# Reshaping a nanobody against a DUF2188 domain-containing protein

Our target is a DUF2188 domain-containing protein from Luteimonas.

Target sequence: MVRELIEVEASGDGWLVRGEGAALSCATKLQAIEQAHTLASRRYVETGRPTAVRVPVVGGMAVIVGACG

Starting nanobody, numbered sequentially along the chain: QVQLQESGGGLVQAGGSLRLSCAASGTIVSDNFNGWYRQAPGKEREFVATILPRGSTYYADSVKGRFTISRDNAKNTVYLQMNSLKPEDTAVYYCAVFLYDPYTQDLSGPYWGQGTQVTVSS

The predicted pose of the binder on its target:
Amino acid sequence: MVRELIEVEASGDGWLVRGEGAALSCATKLQAIEQAHTLASRRYVETGRPTAVRVPVVGGMAVIVGACG
Amino acid sequence: QVQLQESGGGLVQAGGSLRLSCAASGTIVSDNFNGWYRQAPGKEREFVATILPRGSTYYADSVKGRFTISRDNAKNTVYLQMNSLKPEDTAVYYCAVFLYDPYTQDLSGPYWGQGTQVTVSS
């Protein structure tokens, strides 16, 4: 079963939390990561599909810092 | 240089408890993202828990209500309290630190410990 990814991205002056069918703008990366966890939990409850939170790191590949299901 | 040392693993009967410790040097645990991950034989390393600089905690669904991540800033140590252990919790547990720069909001790493084996017998 493939996890639905909730991604944190830099966007303009702030940060974007992007999931399937949803997007949320946040002022800070820390807020975005917190909101990404909330969205991942909600999507899991709504769809039954496992989810993960993926965030960028400097000089490397994005990493998973949260998962539901 | 960041160094992490896990301890506290071992063999425990199902329903039992263990407390894992991750002693850190070269960085301050309360300034960073800290996490626990685990890897069972033949499986990919999976997320278990994280604690953010402000103290917010998040857990994989399979461990919610049973595991608690915390830290002791005076000892520069991150903990994973594992209660109501099940055989499916059997894995090598790794602590991780993602260095967080509050000025740039960059995350870097992860830096990993060497791992500690947890084995839960039925």
């Amino acid at each position: 079963m493939v996890r639905e990814l909730i991604e944190v991205e830099a966007s303009g002056d702030g940060w974007l939390v992007r999931g399937e069918g949803a997007a949320l703008s946040c002022a800070t990366k820390l807020q975005a990561i917190e909101q990404a966890h909330t969205l991942a939990s909600r999507r899991y409850v709504e769809t039954g599909r496992p989810t993960a939170v993926r965030v960028p790191v400097v000089g490397g590949m994005a990493v998973i810092v949260g998962a539901c299901g | 240089q960041v160094q992490l040392q896990e301890s506290g693993g071992g063999l425990v009967q199902a329903g039992g408890s263990l407390r894992l410790s991750c002693a850190a040097s070269g960085t301050i645990v309360s300034d960073n993202f800290n996490g626990w991950y685990r890897q069972a034989p033949g499986k990919e390393r999976e997320f278990v828990a994280t604690i953010l600089p402000r103290g917010s905690t998040y857990y994989a669904d399979s461990v919610k209500g049973r595991f608690t991540i915390s830290r002791d800033n005076a000892k520069n140590t991150v903990y994973l309290q594992m209660n109501s252990l099940k055989p499916e919790d059997t894995a090598v547990y790794y602590c991780a630190v993602f260095l967080y720069d509050p000025y740039t909001q960059d995350l870097s790493g992860p830096y990993w410990g060497q791992g500690t084996q947890v084995t839960v017998s039925s």

None of these binders has been made or tested, so every structure and outcome we discuss is a prediction.

## CDR2 and CDR3 along the target's helix

We begin in CDR2 with Y58D, and following this swap the complex is predicted to be far less stable. The tyrosine rests against H37 in the target's helix. Aspartate keeps that contact and even adds hydrogen bonds to the target's H37 and A67 backbone, so the contacts don't readily explain the drop. Perhaps the broad ring matters. The starting design remains the running best.

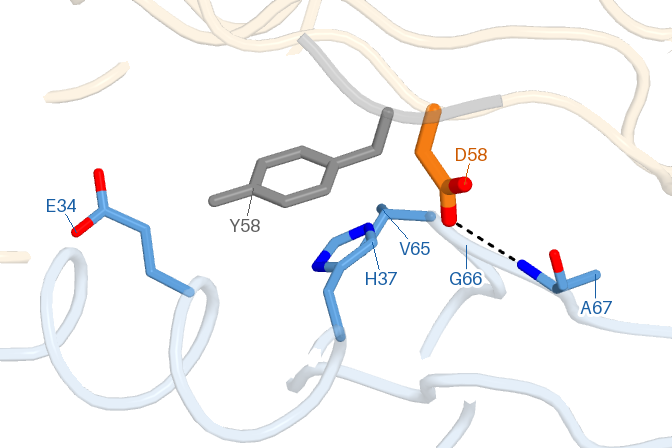
Y58D beside target residues E34, H37 and A67, with the old side chain in gray, the new one in orange and the target's residues in blue. Throughout, dashed lines are the polar contacts of just the one model drawn; a bond that most other predictions lack is treated as absent in the text.

For L52Y, also in CDR2, we'd expect binding to be stronger than the running best's. Leucine touches the target's L30 and E34, while tyrosine lies across L30, I33 and H37 and hydrogen-bonds to that histidine. An aromatic ring probably covers these turns of the helix better. We carry Y52 forward.

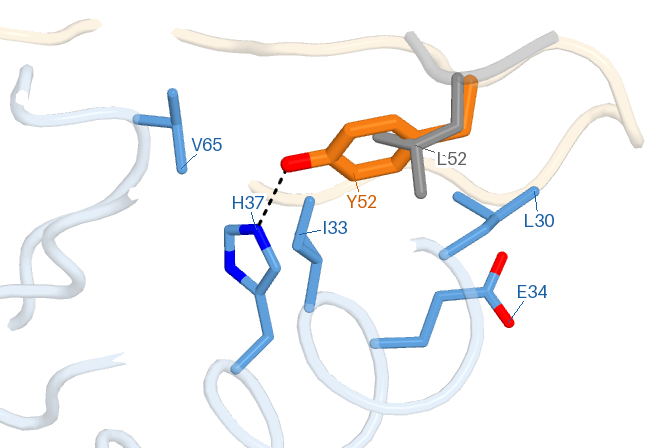
L52Y among target residues L30, I33, E34 and H37.

Over in CDR3, Q105R reduces predicted engagement with the target. Glutamine fits against the target's W15, T28 and K29 and hydrogen-bonds to the K29 backbone. Arginine keeps only T28, which suggests that the longer, charged side chain can't settle where the neutral amide does. We keep Q105.

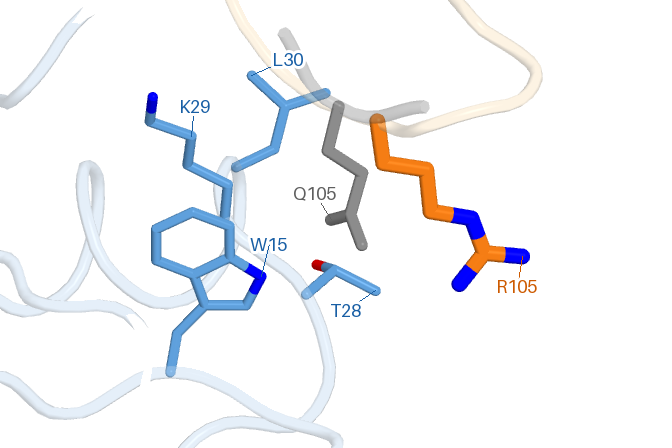
Q105R with the target's W15, T28 and K29.

Back in CDR2, S56E gives a complex that is modelled as less stable. Serine hydrogen-bonds to the target's E34. Glutamate instead brings a negative charge close to that acidic side chain, and repulsion is the likely cost. The serine stays.

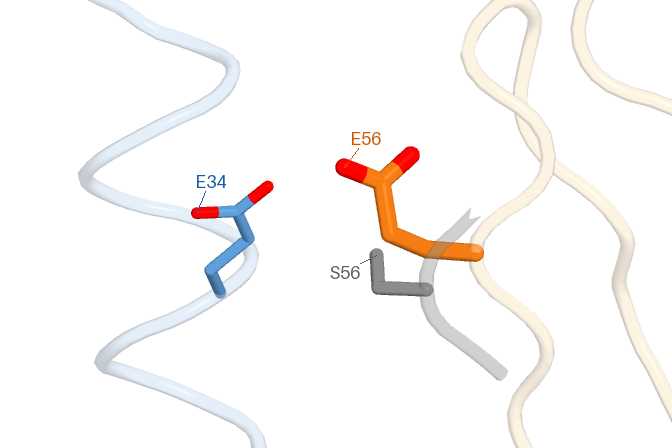
S56E next to target residue E34.

With Y52R, we'd expect far weaker binding than the running best's. The tyrosine covers the target's L30, I33 and H37, but the arginine candidate can't be placed reliably, so we have no new contacts to inspect. A flexible, charged chain is plausibly a poor substitute for a ring on this partly nonpolar surface. We stay with Y52.

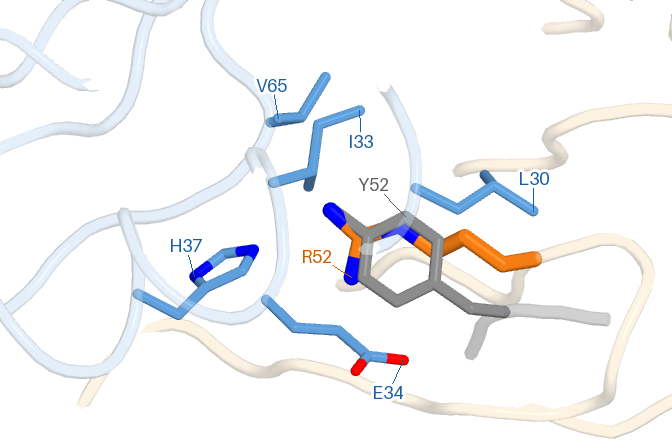
Y52R with target residues L30, I33 and H37.

## Side chains facing the helix and the strand

Now to CDR1, where F33S lowers predicted engagement. Phenylalanine leans on the target's L30 and I33, whereas serine makes no lasting contact. The binder's Y52 also stops packing against the target's H37. A nonpolar side chain here may both suit the helix and support its neighbours, and we leave this swap behind.

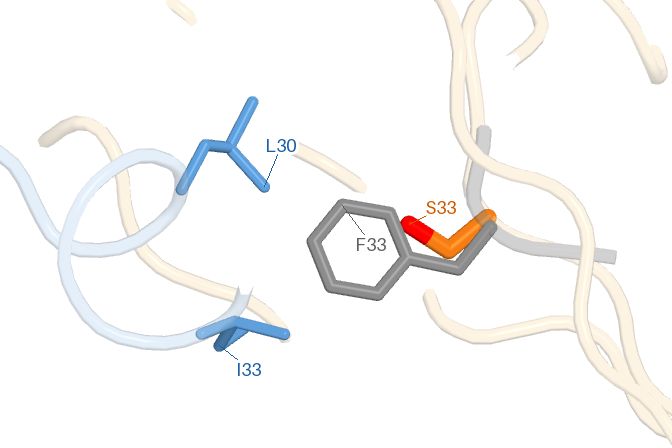
F33S opposite the target's L30 and I33.

Following F98Q, in CDR3, the complex is predicted to be much less stable. Phenylalanine sits against V63 and V65 on a target strand, and with glutamine no dependable binding arrangement emerges. Valine side chains offer an amide no hydrogen-bonding partner, so polarity is a likely problem. The running best is unchanged.

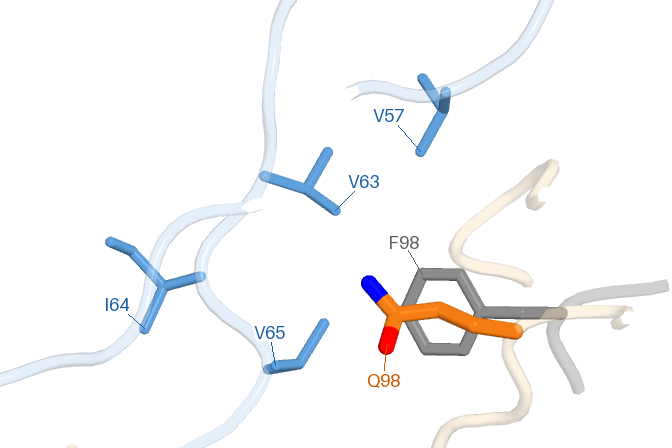
F98Q near target residues V57, V63 and V65.

For the Y58V candidate, we'd expect binding to fall far below the running best's. At this stage the binder's tyrosine lies against the target's E34 and H37. With valine, the placement of the nanobody is uncertain. Being hydrophobic apparently isn't enough, perhaps because a short, branched side chain lacks the ring's reach. We keep Y58.

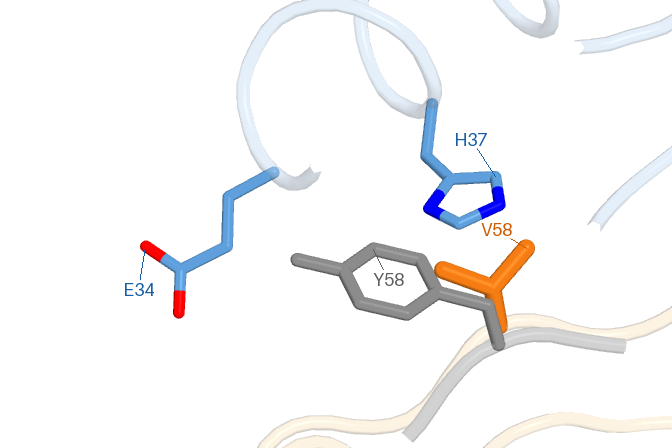
Y58V alongside target residues E34 and H37.

The predicted effect of F33E is reduced engagement. Glutamate gives up phenylalanine's contacts with the target's L30 and I33 and touches its V65 instead. Elsewhere, the binder's Y58 gains a hydrogen bond to the target's E34, but that may not repay the cost of putting a charge in nonpolar surroundings. We set this candidate aside.

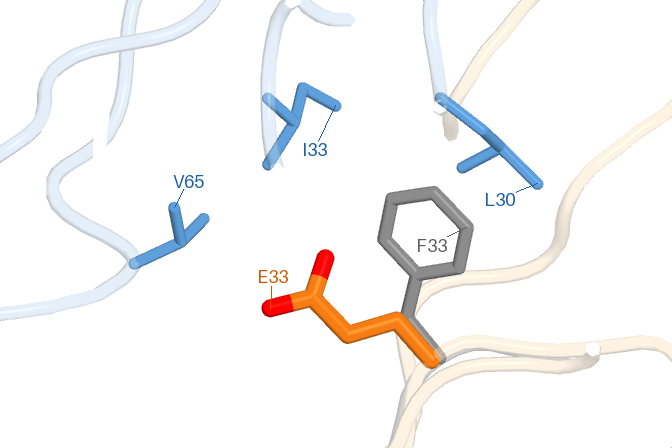
F33E with the target's L30, I33 and V65.

After F98E, the modelled complex is far less stable. We remove the ring that meets the target's V63 and V65, and get no trustworthy picture of where glutamate goes. A carboxylate would have to shed water to sit against those valines, presumably with little in return. We don't take this swap.

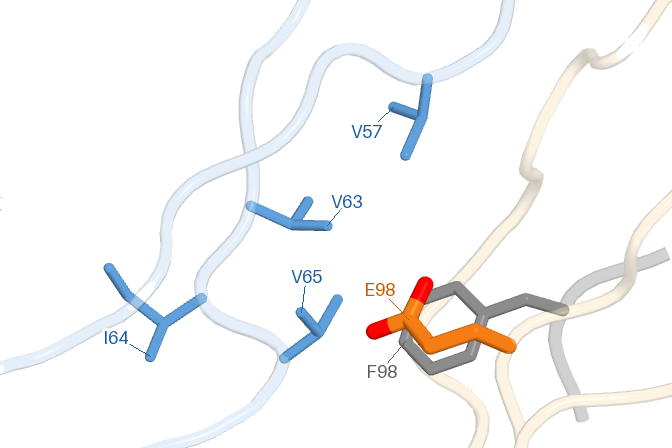
F98E beside target residues V57, V63 and V65.

For Y58K, we'd expect much weaker binding than the running best's. Tyrosine rests on the target's E34 and H37, and although lysine could in principle pair with that glutamate, the candidate finds no convincing fit. Acidic, branched and basic replacements all fare badly here, which points to the tyrosine's shape and chemistry. It stays.

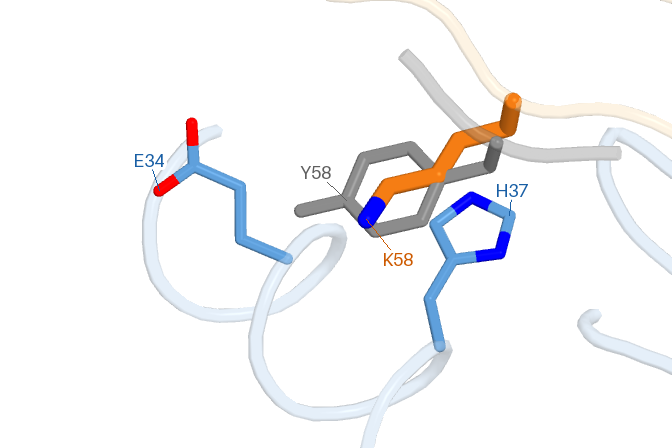
Y58K with target residues E34 and H37.

Next is F98L, which improves predicted engagement over the running best. Phenylalanine touches the target's V63 and V65, and leucine keeps just V63. Other contacts shift as well: the binder's L107 gains the target's K29, and framework D61 hydrogen-bonds to the target's G69 backbone, while binder Q105 loses target W15. A smaller side chain that is still hydrophobic may let the surfaces settle together better. L98 joins Y52 in the running best.

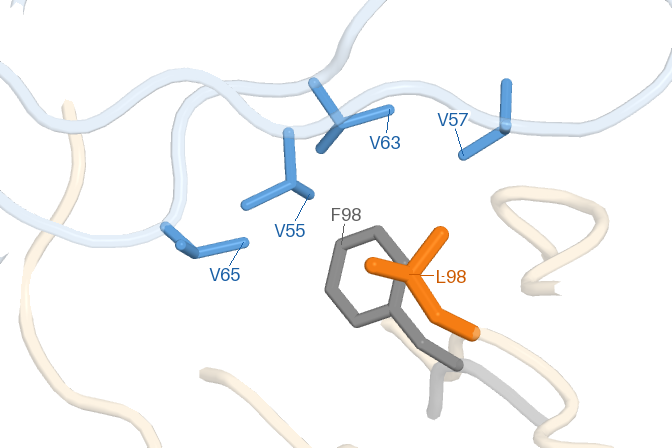
F98L among the target's V55, V57, V63 and V65.

## CDR3 at the target's loop, and CDR1 at the helix

Following L107K, the complex is predicted to be far less stable. Leucine nestles among the target's K29, V55 and V57, while its backbone hydrogen-bonds to that of target V58. The lysine candidate yields no reliable structure, but we can infer that a positive charge would sit poorly among valines and beside another lysine. We keep L107.

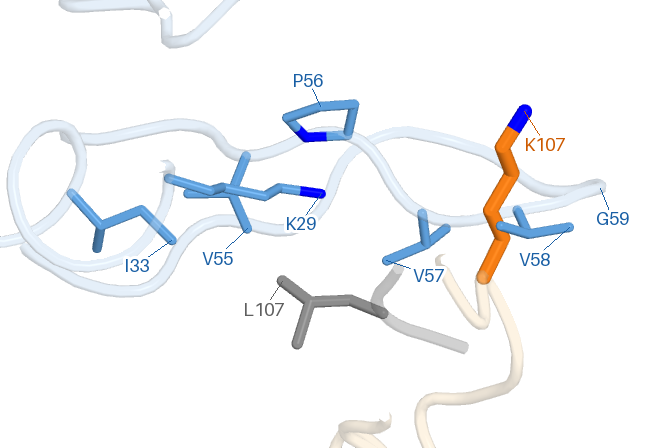
L107K laid onto the earlier design's pose, with target residues K29, V55, V57 and V58.

For F33L, we'd expect stronger binding than the running best's. Phenylalanine contacts the target's L30 and I33, yet leucine only grazes L30, so its own contacts don't explain the gain. Nearby, the binder's T50, P53 and R54 pick up the target's V65, L30 and E34, respectively, though CDR3 gives up some contact. Perhaps leucine makes room for CDR2 while keeping the site nonpolar. We carry L33 forward with Y52 and L98.

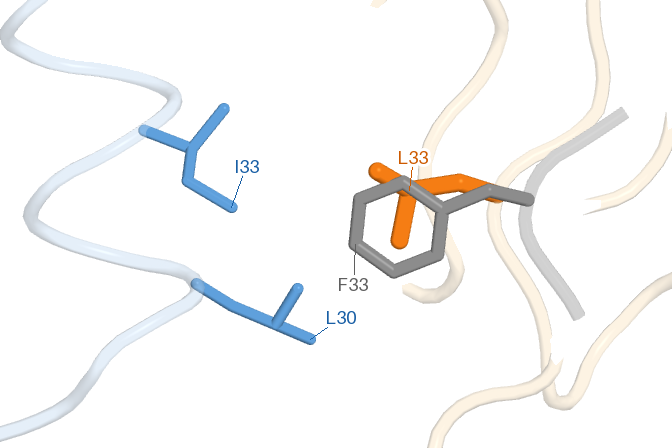
F33L facing target residues L30 and I33.

With L98N, computed engagement drops relative to the running best. Leucine presses against the target's V63, whereas asparagine merely brushes V57, V63 and V65. Since these side chains are roughly alike in shape, the comparison suggests that hydrophobic character is what this patch rewards. L98 stays.

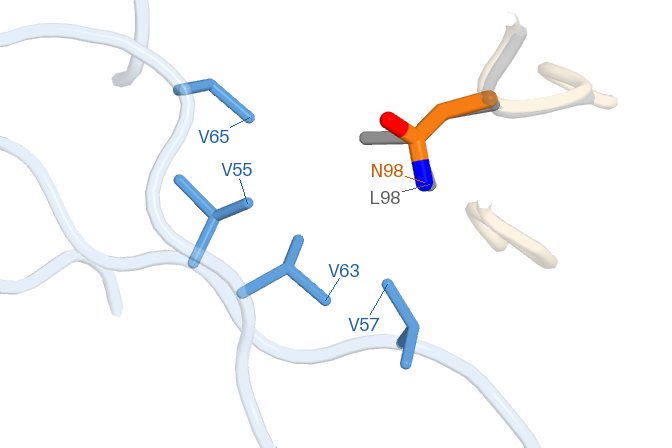
L98N with the target's V57, V63 and V65.

## The helix face from L30 to H37

Following Y52F, the complex is predicted to be more stable. Both rings cover the target's L30, I33, E34 and H37, but phenylalanine has no hydroxyl to hydrogen-bond with H37. Meanwhile, the binder's framework F47 comes into contact with that histidine. So the earlier gain at this position probably comes from the ring, and the hydrogen bond looks dispensable. The running best now carries L33, F52 and L98.

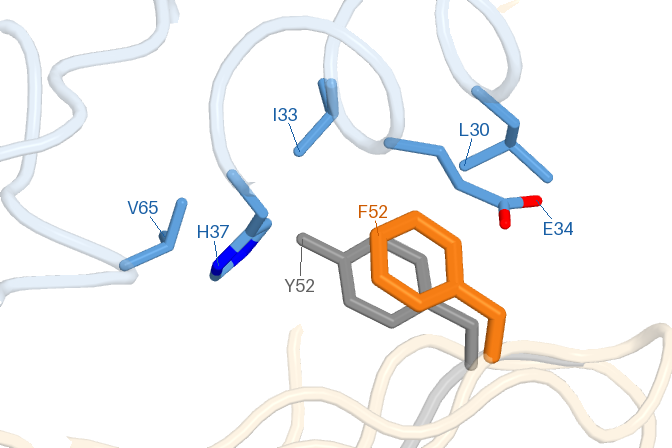
Y52F against target residues L30, I33, E34 and H37.

For S56G, we'd expect binding on par with the running best's. Serine's hydrogen bond to the target's E34 gives way to a glancing touch, and the binder's R54 loses its salt bridge to the same residue. These polar links may add little overall, perhaps because water competes for them. With no clear gain, we keep serine.

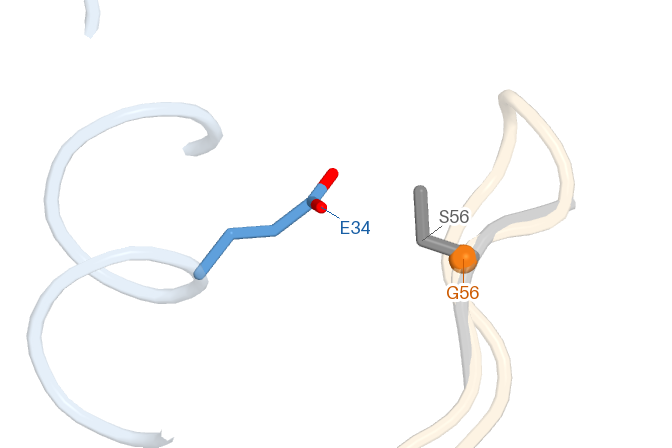
S56G beside the target's E34.

In CDR3, Y100M reduces predicted engagement. Tyrosine and methionine both rest on the target's L30, so that contact doesn't tell us why. Elsewhere, binder R54 stops packing against target E34, while binder L33 gains target V65. The rigid ring may hold the loop better than a flexible chain, but that's a guess. We keep Y100.

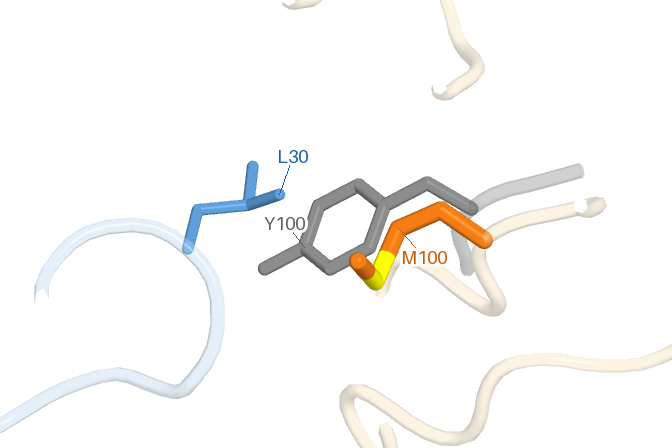
Y100M next to target residue L30.

## The interface as a whole

Our best design is F33L + L52F + F98L, and we'd expect it to bind far more strongly than the starting nanobody. Its interface is modelled with confidence.

Final sequence: QVQLQESGGGLVQAGGSLRLSCAASGTIVSDNLNGWYRQAPGKEREFVATIFPRGSTYYADSVKGRFTISRDNAKNTVYLQMNSLKPEDTAVYYCAVLLYDPYTQDLSGPYWGQGTQVTVSS

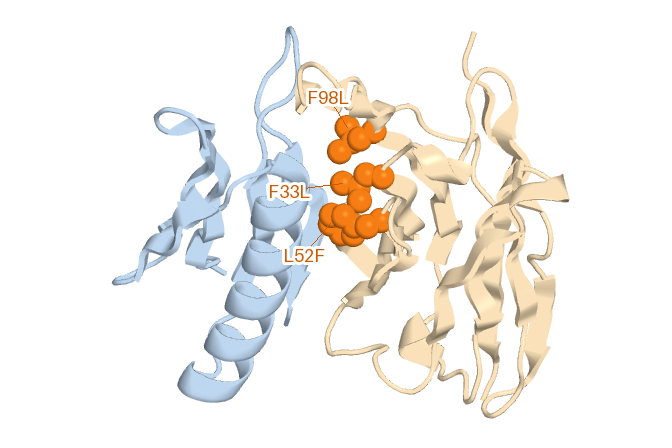
The whole final complex, with the target in pale blue, the binder in pale orange and the side chains changed by F33L + L52F + F98L as orange spheres.

So what does this target want from a binder? Along its helix, the predictions favor aromatic rings: phenylalanine at binder position 52 and tyrosines at 58 and 100. At binder positions 33 and 98, they favor leucine, hydrophobic but less bulky than phenylalanine, even though it makes less direct contact.

They also favor keeping the binder's L107 and Q105, which combine packing with hydrogen bonds to the target's backbone. Framework F47 spans the target's helix and strand in the model, although no swap tests it. Binder position 56 accepts either serine or glycine.

The predictions argue against polar or charged side chains at binder positions 33 and 98, positive charges at 52, 105 and 107, and a negative charge at 56, next to the target's E34. They also argue against giving up the ring at 58 or 100. On this surface, well-fitted nonpolar and aromatic side chains appear to count for more than extra hydrogen bonds.